Student: The surface this nanobody covers on its target, a bacterial DUF2249 domain-containing protein, spans a strand, a helical face and the loop between them.

The target is: MAPEASTLDVREISPRERHPLIFQSFEDLTPGQSFTLVNDHDPKPLYYQLMAEHPGQAGWEYLESGPEVWQVRITRLAN

The starting binder is: EVQLVESGGGVVQPGGSLRLSCVASRIIVSSSSLAWYRQTPGNQRDWLATIFTSGSTFYADSVKGRFTVSRDNAKNTVYLQMNSLRPEDTALYYCRDFIRSYWGQGTLVTVSS

Backbone model:
């Protein structure tokens, strides 16, 4: 299977429904894998929740910081 | 190349039911997160439901309790069971790979008397 960019674009999803989908997508990652979150607002509240619930297990890298498009690479860290 | 082919759309009366199918090729449905979206003319596509690799399912509030997403791994197919259909459910329905952004061509559902 060839490597592909993994992108979760939540701009077509109602804001109140986004967090559960993003968390399940993170929990489905195997260690070392990542996906890029594409959002229409800064997903910083998600960052704090992810770090609290999965301490030491999540990587977070802004790839684009708005104002209209926000992209963050979210990684499930290998131990 | 990855292909997702939707089918099962049609015309149905309000209160009726339809089952949509999404047949996948070049990806394995049991190892993919697949989602259903719909779109009406002039509007943004709306997310409806996702089935994750674990089998966990998530639904938009507008369809929760009426629509059910499921899969048949032997047929490499994801289904959307739509019950209690309303005229506002009239739309072009799409299957997509939730993470890798592959889209089908859509299947039309019309709910009218």
């Amino acid at each position: 299977m060839a490597p592909e960019a993994s992108t979760l674009d939540v701009r077509e999803i109602s804001p109140r429904e986004r967090h559960p989908l993003i968390f399940q997508s993170f929990e489905d990652l195997t260690p070392g894998q990542s996906f890029t979150l594409v959002n229409d607002h800064d997903p910083k509240p998600l960052y704090y929740q992810l770090m609290a619930e999965h301490p030491g297990q999540a990587g977070w890298e802004y790839l684009e910081s708005g104002p209209e498009v926000w992209q963050v690479r979210i990684t499930r860290l290998a131990n | 190349e990855v292909q997702l082919v939707e089918s099962g759309g049609g015309v149905v009366q309000p209160g009726g039911s339809l089952r949509l199918s999404c047949v996948a090729s070049r990806i394995i449905v049991s190892s993919s997160s697949l989602a259903w979206y719909r779109q009406t003319p002039g509007n943004q596509r709306d997310w409806l439901a996702t089935i994750f690799t674990s089998g966990s399912t998530f639904y938009a509030d507008s369809v929760k309790g009426r629509f059910t997403v499921s899969r048949d791994n032997a047929k490499n197919t994801v289904y959307l069971q739509m019950n209690s259909l309303r005229p506002e459910d009239t739309a072009l329905y799409y299957c997509r790979d939730f993470i890798r952004s592959y889209w089908g061509q859509g299947t039309l559902v019309t709910v009218s008397s």

Tutor: All structures and outcomes here are computed, not measured. Numbering is sequential, not by an antibody scheme. Binder Phe52 and Phe58 in CDR2 cover target Leu21 and Gln24, CDR3 meets the strand, and framework Tyr37 and Trp47 meet target Glu12.

Student: Binder Thr50 grazes target Leu21, and binder Ser101 grazes target Thr7. Should I expect Thr50Phe with Ser101Val to boost binding?

Tutor: No, expect a steep decline. No reliable pose emerges. Phenylalanine may crowd the interface, but either mutation could be responsible.

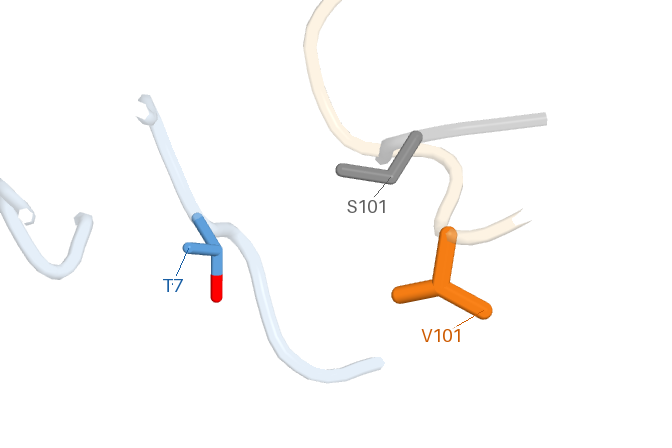
Ser101Val is overlaid on the earlier pose near target Thr7, with the old side chain gray, the new orange and target residues blue. Throughout, dashed lines are the polar contacts of just the one model drawn; the text counts only contacts that most of the models share.

Student: Binder Tyr102 brushes target Glu4. If Thr50Glu and Tyr102Trp were the only differences from the template, our best design so far, would binding remain the same?

Tutor: No, predicted binding would fall sharply, leaving the pose uncertain. A charge beside hydrophobic target Leu21 may be costly.

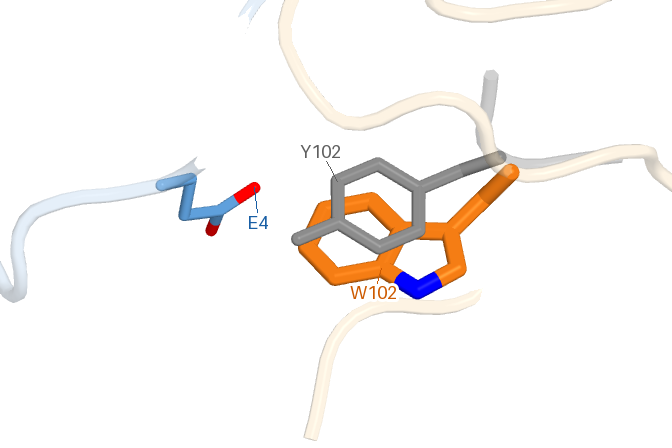
Tyr102Trp is overlaid on the earlier pose near target Glu4.

Student: Is binding preserved, improved or reduced following Tyr102Lys alone?

Tutor: Preserved, in the prediction. Lysine finds no steady partner, suggesting that the light contact with target Glu4 matters little.

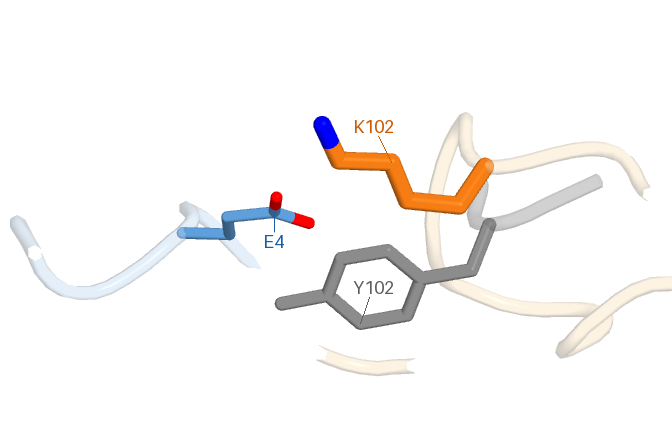
Tyr102Lys is shown with target Glu4.

Student: Binder Ser33 skims target Asp28, while binder Phe58 rests on target Pro20, Leu21 and Gln24. Does Ser33Tyr with Phe58Tyr weaken or strengthen the association?

Tutor: It greatly weakens the modelled association, with no dependable pose. Either tyrosine might lack room.

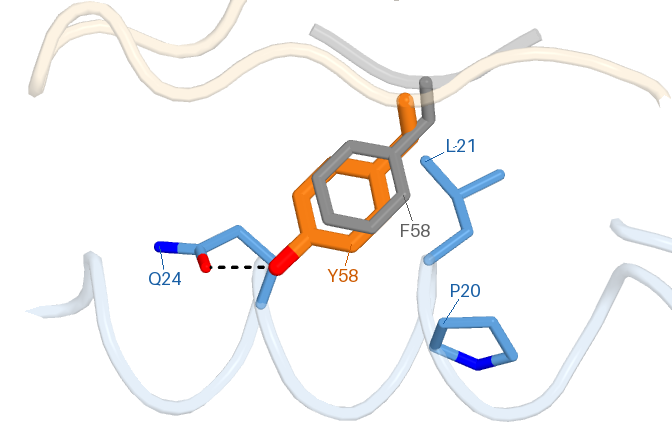
Phe58Tyr is shown with target Pro20, Leu21 and Gln24.

Student: Binder Ser54 lightly contacts target Gln24 and Asp28. Should I expect a boost from Ser54Asn?

Tutor: No, expect little change. Asparagine only grazes Gln24, so it probably adds nothing useful.

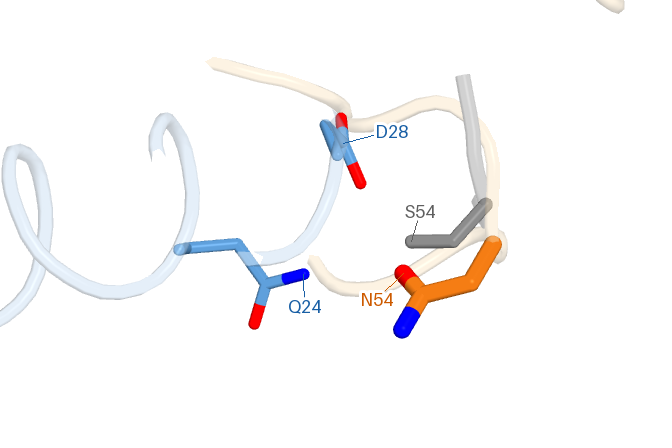
Ser54Asn appears with target Gln24 and Asp28.

Student: Binder Thr53 hydrogen-bonds to target Asp28. With only Thr53Asn, would binding remain the same?

Tutor: Yes, predicted binding would hold about level. The bond gives way to a faint contact, so it seems dispensable.

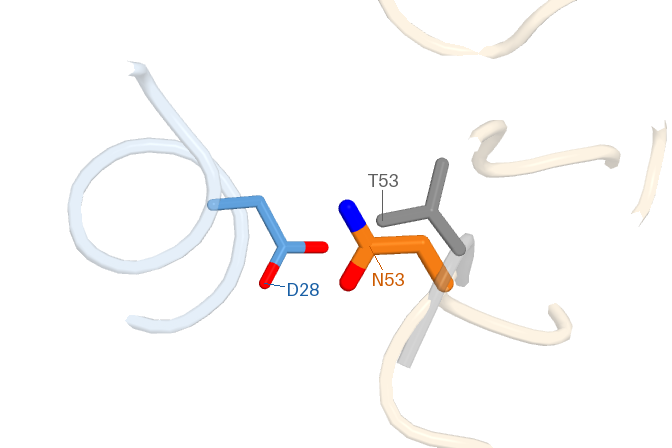
Thr53Asn appears with target Asp28.

Student: Binder Phe52 lies against target Leu21, Gln24, Ser25 and Asp28, and binder Ser56 brushes that Gln24. How does binding fare following Phe52Thr with Ser56Asn?

Tutor: It is predicted to be much reduced, with no settled pose. Threonine probably cannot replace the ring's broad cover of the helix, though the pairing obscures the cause.

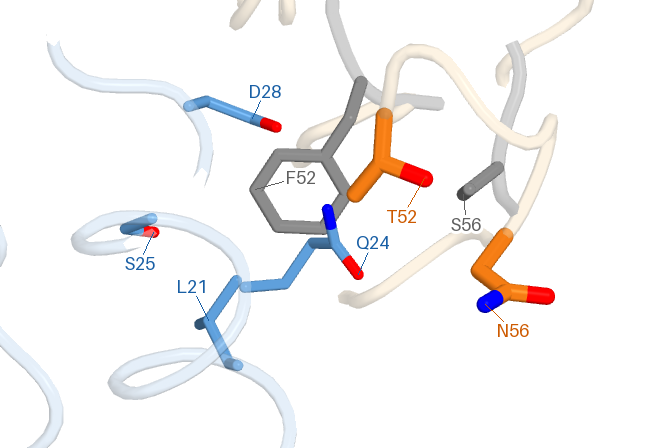
Phe52Thr and Ser56Asn are shown with target Leu21, Gln24, Ser25 and Asp28.

Student: Binder Ile99 sits against target Ser6 and Leu8 and forms a backbone hydrogen bond with target Thr7. Does Ile99Val, with Phe58Glu over the helix, weaken or strengthen association?

Tutor: It weakens it severely in the model, and the placement is unreliable. I suspect the charge replacing a ring on target Pro20 and Leu21, but the shorter valine may contribute.

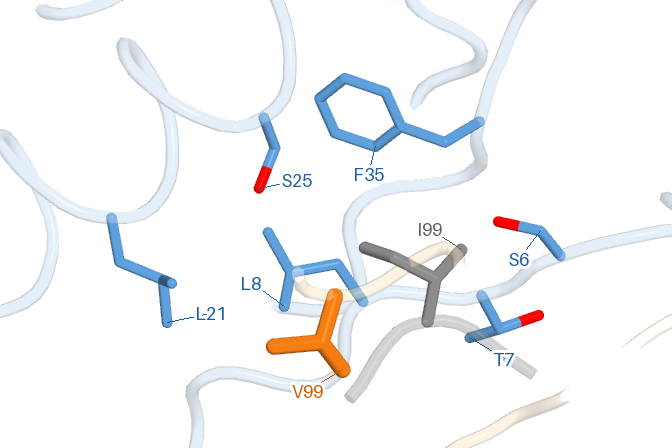
Ile99Val is shown with target Ser6, Thr7, Leu8, Leu21, Ser25 and Phe35.

Student: Binder Phe98 nestles among target Leu8, Ile13 and Leu21. Should I expect Phe98Met to boost binding?

Tutor: No, expect a large decline, with no trustworthy pose. Methionine is also hydrophobic, so this single mutation suggests that the patch needs the ring's size and rigid shape.

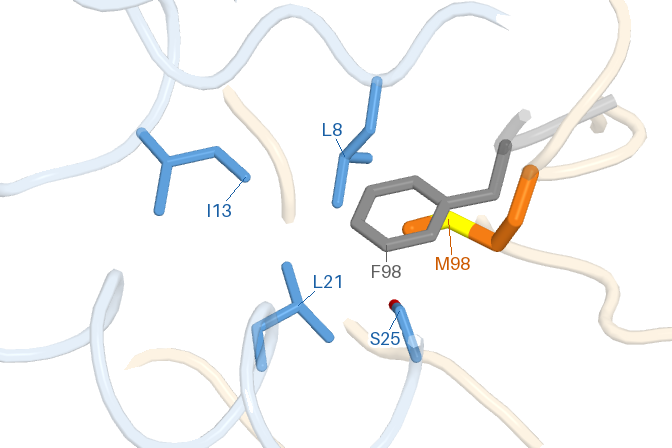
Phe98Met is shown with target Leu8, Ile13, Leu21 and Ser25.

Student: With Thr50Asn and Ser54Glu, both at light contacts with the helix, would binding remain the same?

Tutor: No, predicted binding would decrease. Binder Asn50 has no steady contact, and binder Glu54 hydrogen-bonds to target Gln24 but may be repelled by target Asp28. Binder Phe98 also loses target Ile13 and Leu21, and binder Asp61 loses its salt bridge to target Arg16.

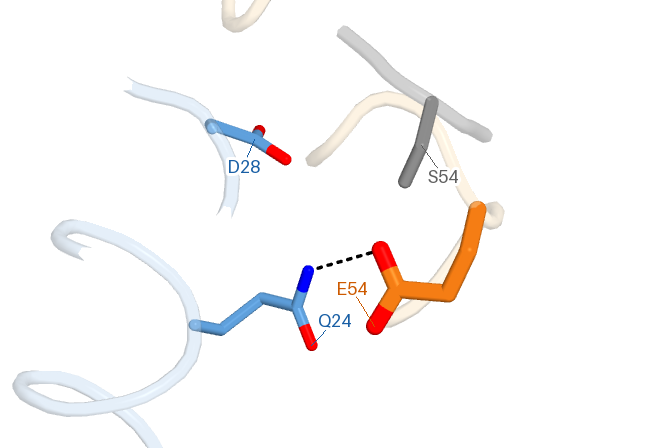
Ser54Glu appears with target Gln24 and Asp28.

Student: Is binding preserved, improved or reduced following Ser33Arg near target Asp28, together with Thr50Leu near target Leu21?

Tutor: Greatly reduced, by prediction, with no convincing pose. Both look chemically complementary, so their added bulk may be the trouble.

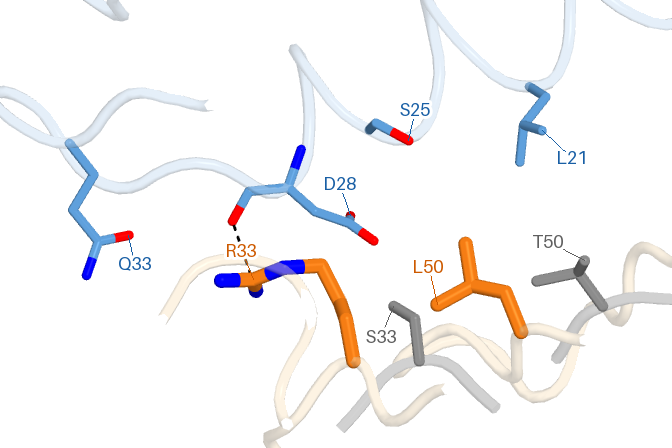
Ser33Arg and Thr50Leu are shown with target Leu21, Ser25, Asp28 and Gln33.

Student: Binder Arg100 skims target Glu4 and Ala5. Does Arg100Gly, with Ser56Lys beside target Gln24, weaken or strengthen association?

Tutor: It strengthens the predicted association, and this variant becomes the template. Binder Lys56 just reaches target Gln24, and binder Gly100 grazes target Thr7. These slight contacts don't explain the gain.

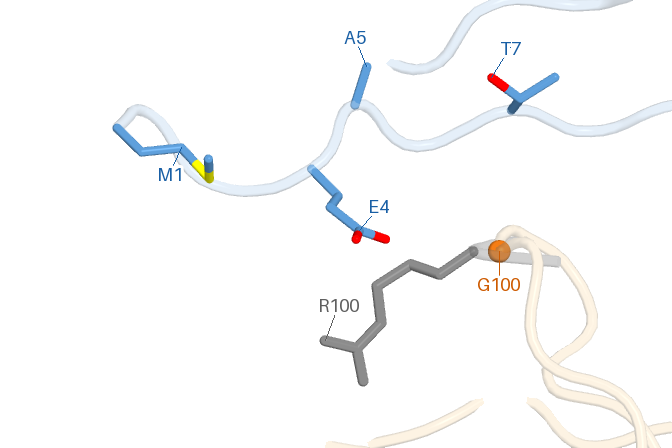
Arg100Gly is shown with target Met1, Glu4, Ala5 and Thr7.

Student: In this template, binder Thr53 still bonds to target Asp28, and binder Ile99 leans on target Ser6. Should I expect a boost from Thr53Arg with Ile99Leu?

Tutor: Yes, a boost is predicted, and both join the template. Arginine lies against Asp28 and hydrogen-bonds to its backbone. Leucine contacts target Leu8 and pairs backbones with target Thr7, as the starting isoleucine does. Either mutation could be improving the fit.

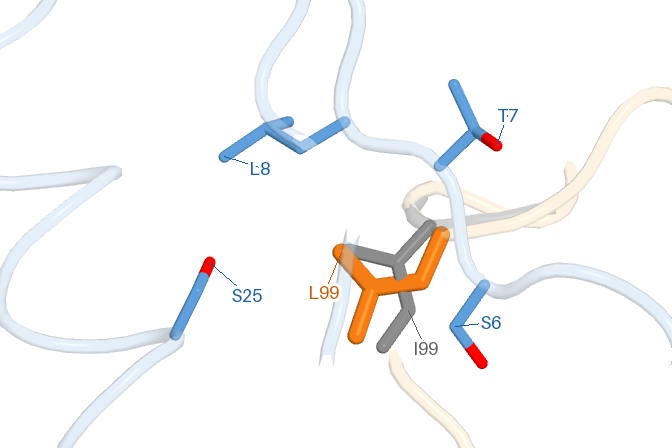
Ile99Leu is shown with target Ser6, Thr7, Leu8 and Ser25.

Student: Binder Thr57 has no regular partner on the target. With only Thr57Ile, would binding remain the same?

Tutor: Yes, computed binding would be about the same, probably because isoleucine doesn't engage the target either.

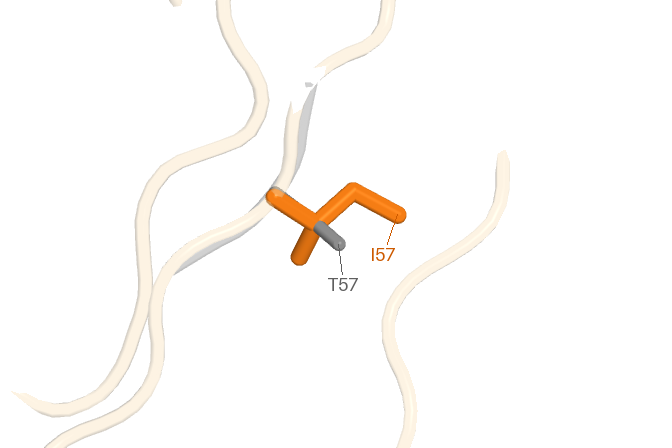
Thr57Ile is shown with no target residue close enough to draw.

Student: Back at the light helix contacts, is binding preserved following Thr50Tyr with Ser54Glu?

Tutor: No, it is heavily reduced in the model, and the pose shifts. Tyrosine contacts target Leu8 and Leu21, while glutamate again bonds to target Gln24 near the negative Asp28. New salt bridges form elsewhere, but binder Trp47 loses its backbone bond to target Glu12 and its packing against target Glu17 and Leu21. Those losses may outweigh the additions.

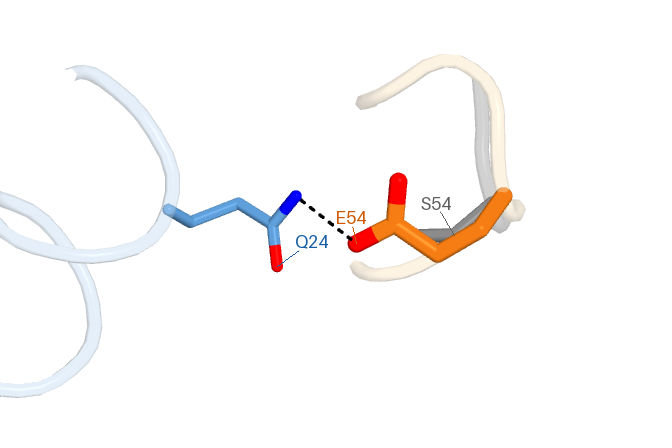
Ser54Glu appears with target Gln24, with the old binder overlaid on the new pose.

Student: Binder Arg96 brushes target Glu12. Does Arg96Asp, with Ser33Arg near target Asp28, weaken or strengthen association?

Tutor: It weakens the computed association drastically, leaving no clear pose. Aspartate might repel Glu12, but Ser33Arg is now common to two steep declines.

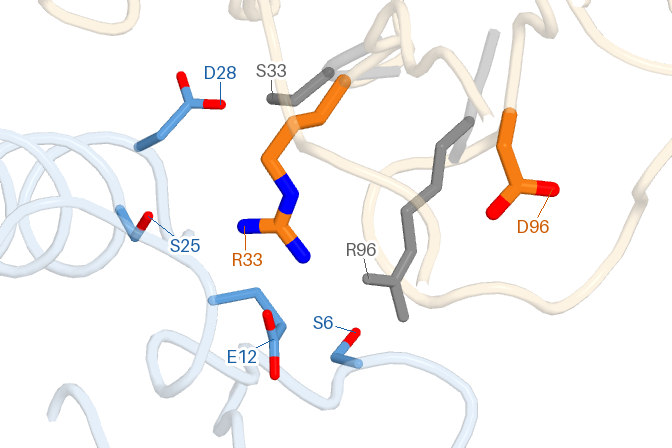
Ser33Arg and Arg96Asp are shown with target Ser6, Glu12, Ser25 and Asp28.

Student: Should I expect Arg96His alone to boost binding?

Tutor: Yes, expect a boost, and it enters the template. Histidine makes no lasting target contact, but binder Arg45 gains a salt bridge to target Glu12. Perhaps removing one arginine frees that glutamate for a better-placed one.

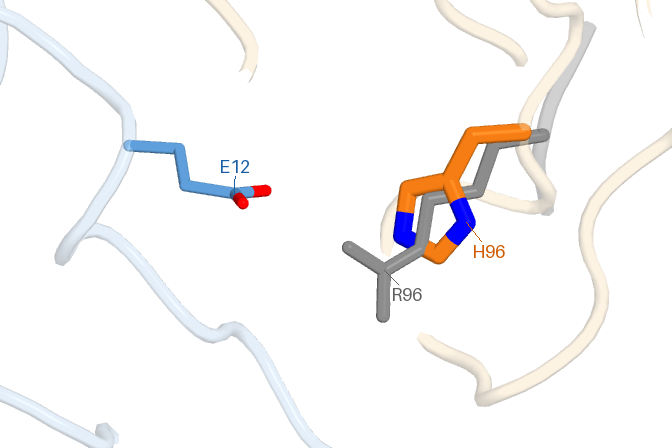
Arg96His appears with target Glu12.

Student: Binder Lys56 only grazes target Gln24. If Lys56Arg were the sole difference, would binding remain the same?

Tutor: Yes, predicted binding would hardly move, so lysine stays. Arginine lies along Gln24 and hydrogen-bonds to it, perhaps merely replacing bonds to water.

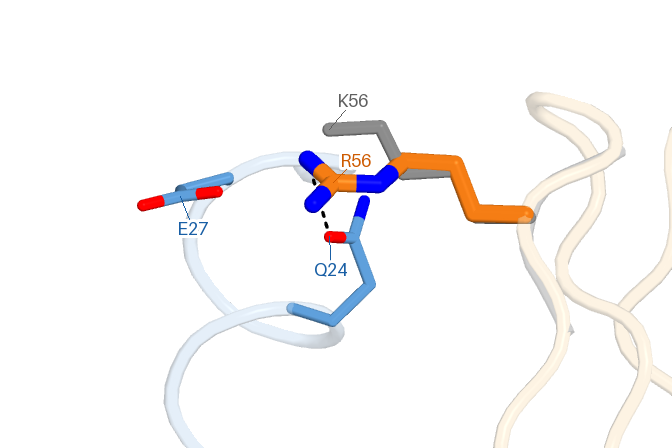
Lys56Arg appears with target Gln24 and Glu27.

Student: Binder Phe52 covers target Leu21, Gln24 and Ser25, and binder Leu99 holds target Thr7 and Leu8. Is binding preserved, improved or reduced following Phe52Leu with Leu99Glu?

Tutor: Sharply reduced, the prediction says, and the binder sits differently. Leucine meets target Tyr48, while glutamate contacts target His19 and Gln49, close to the like charge of target Glu53. Disturbing two packing residues together probably undermines the original fit.

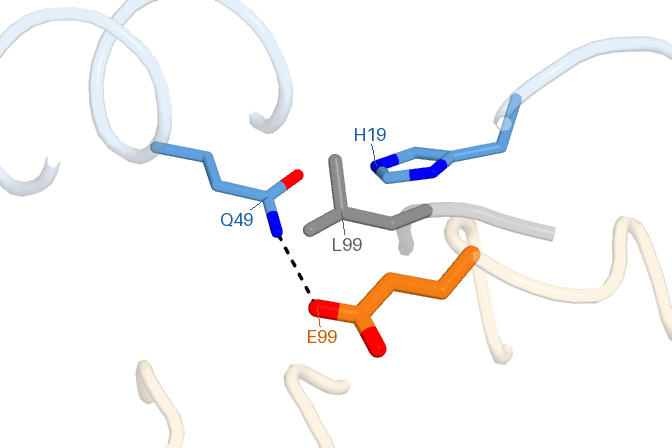
Leu99Glu appears with target His19 and Gln49, with the old binder overlaid on the new pose.

Student: Which design is best overall?

Tutor: The one carrying Thr53Arg, Ser56Lys, Arg96His, Ile99Leu and Arg100Gly. It is predicted to bind far better than the start, with a confidently modelled interface.

Its sequence is: EVQLVESGGGVVQPGGSLRLSCVASRIIVSSSSLAWYRQTPGNQRDWLATIFRSGKTFYADSVKGRFTVSRDNAKNTVYLQMNSLRPEDTALYYCHDFLGSYWGQGTLVTVSS

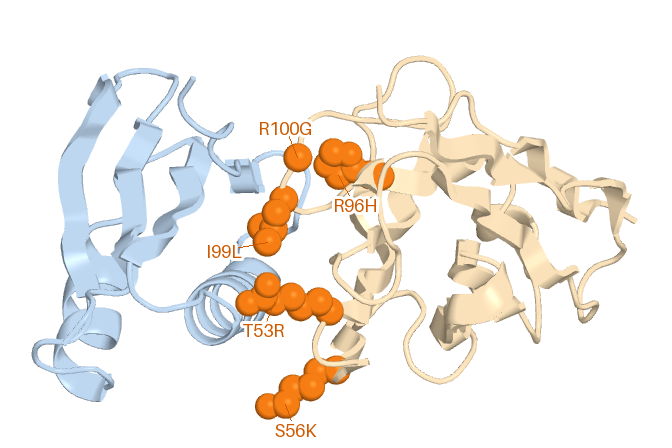
The final complex shows the target in pale blue and the binder in pale orange, with mutated side chains as orange spheres.

Student: What does this target want from a binder?

Tutor: The predictions favor aromatic rings around target Leu21, from binder Trp47, Phe52, Phe58 and Phe98, though only Phe98 is tested alone. They favor leucine at binder position 99 against the strand, binder Tyr37, Gln44 and Arg45 around target Glu12, and binder Asp61 opposite target Arg16.

Within the binder, histidine is preferred to arginine at 96, while Lys56 with Gly100, and Arg53 with Leu99, are supported only as pairs. The predictions argue against acidic residues at 54, 58 and 99, and for keeping Ser33 and Thr50 small, although those warnings also rest on paired mutations.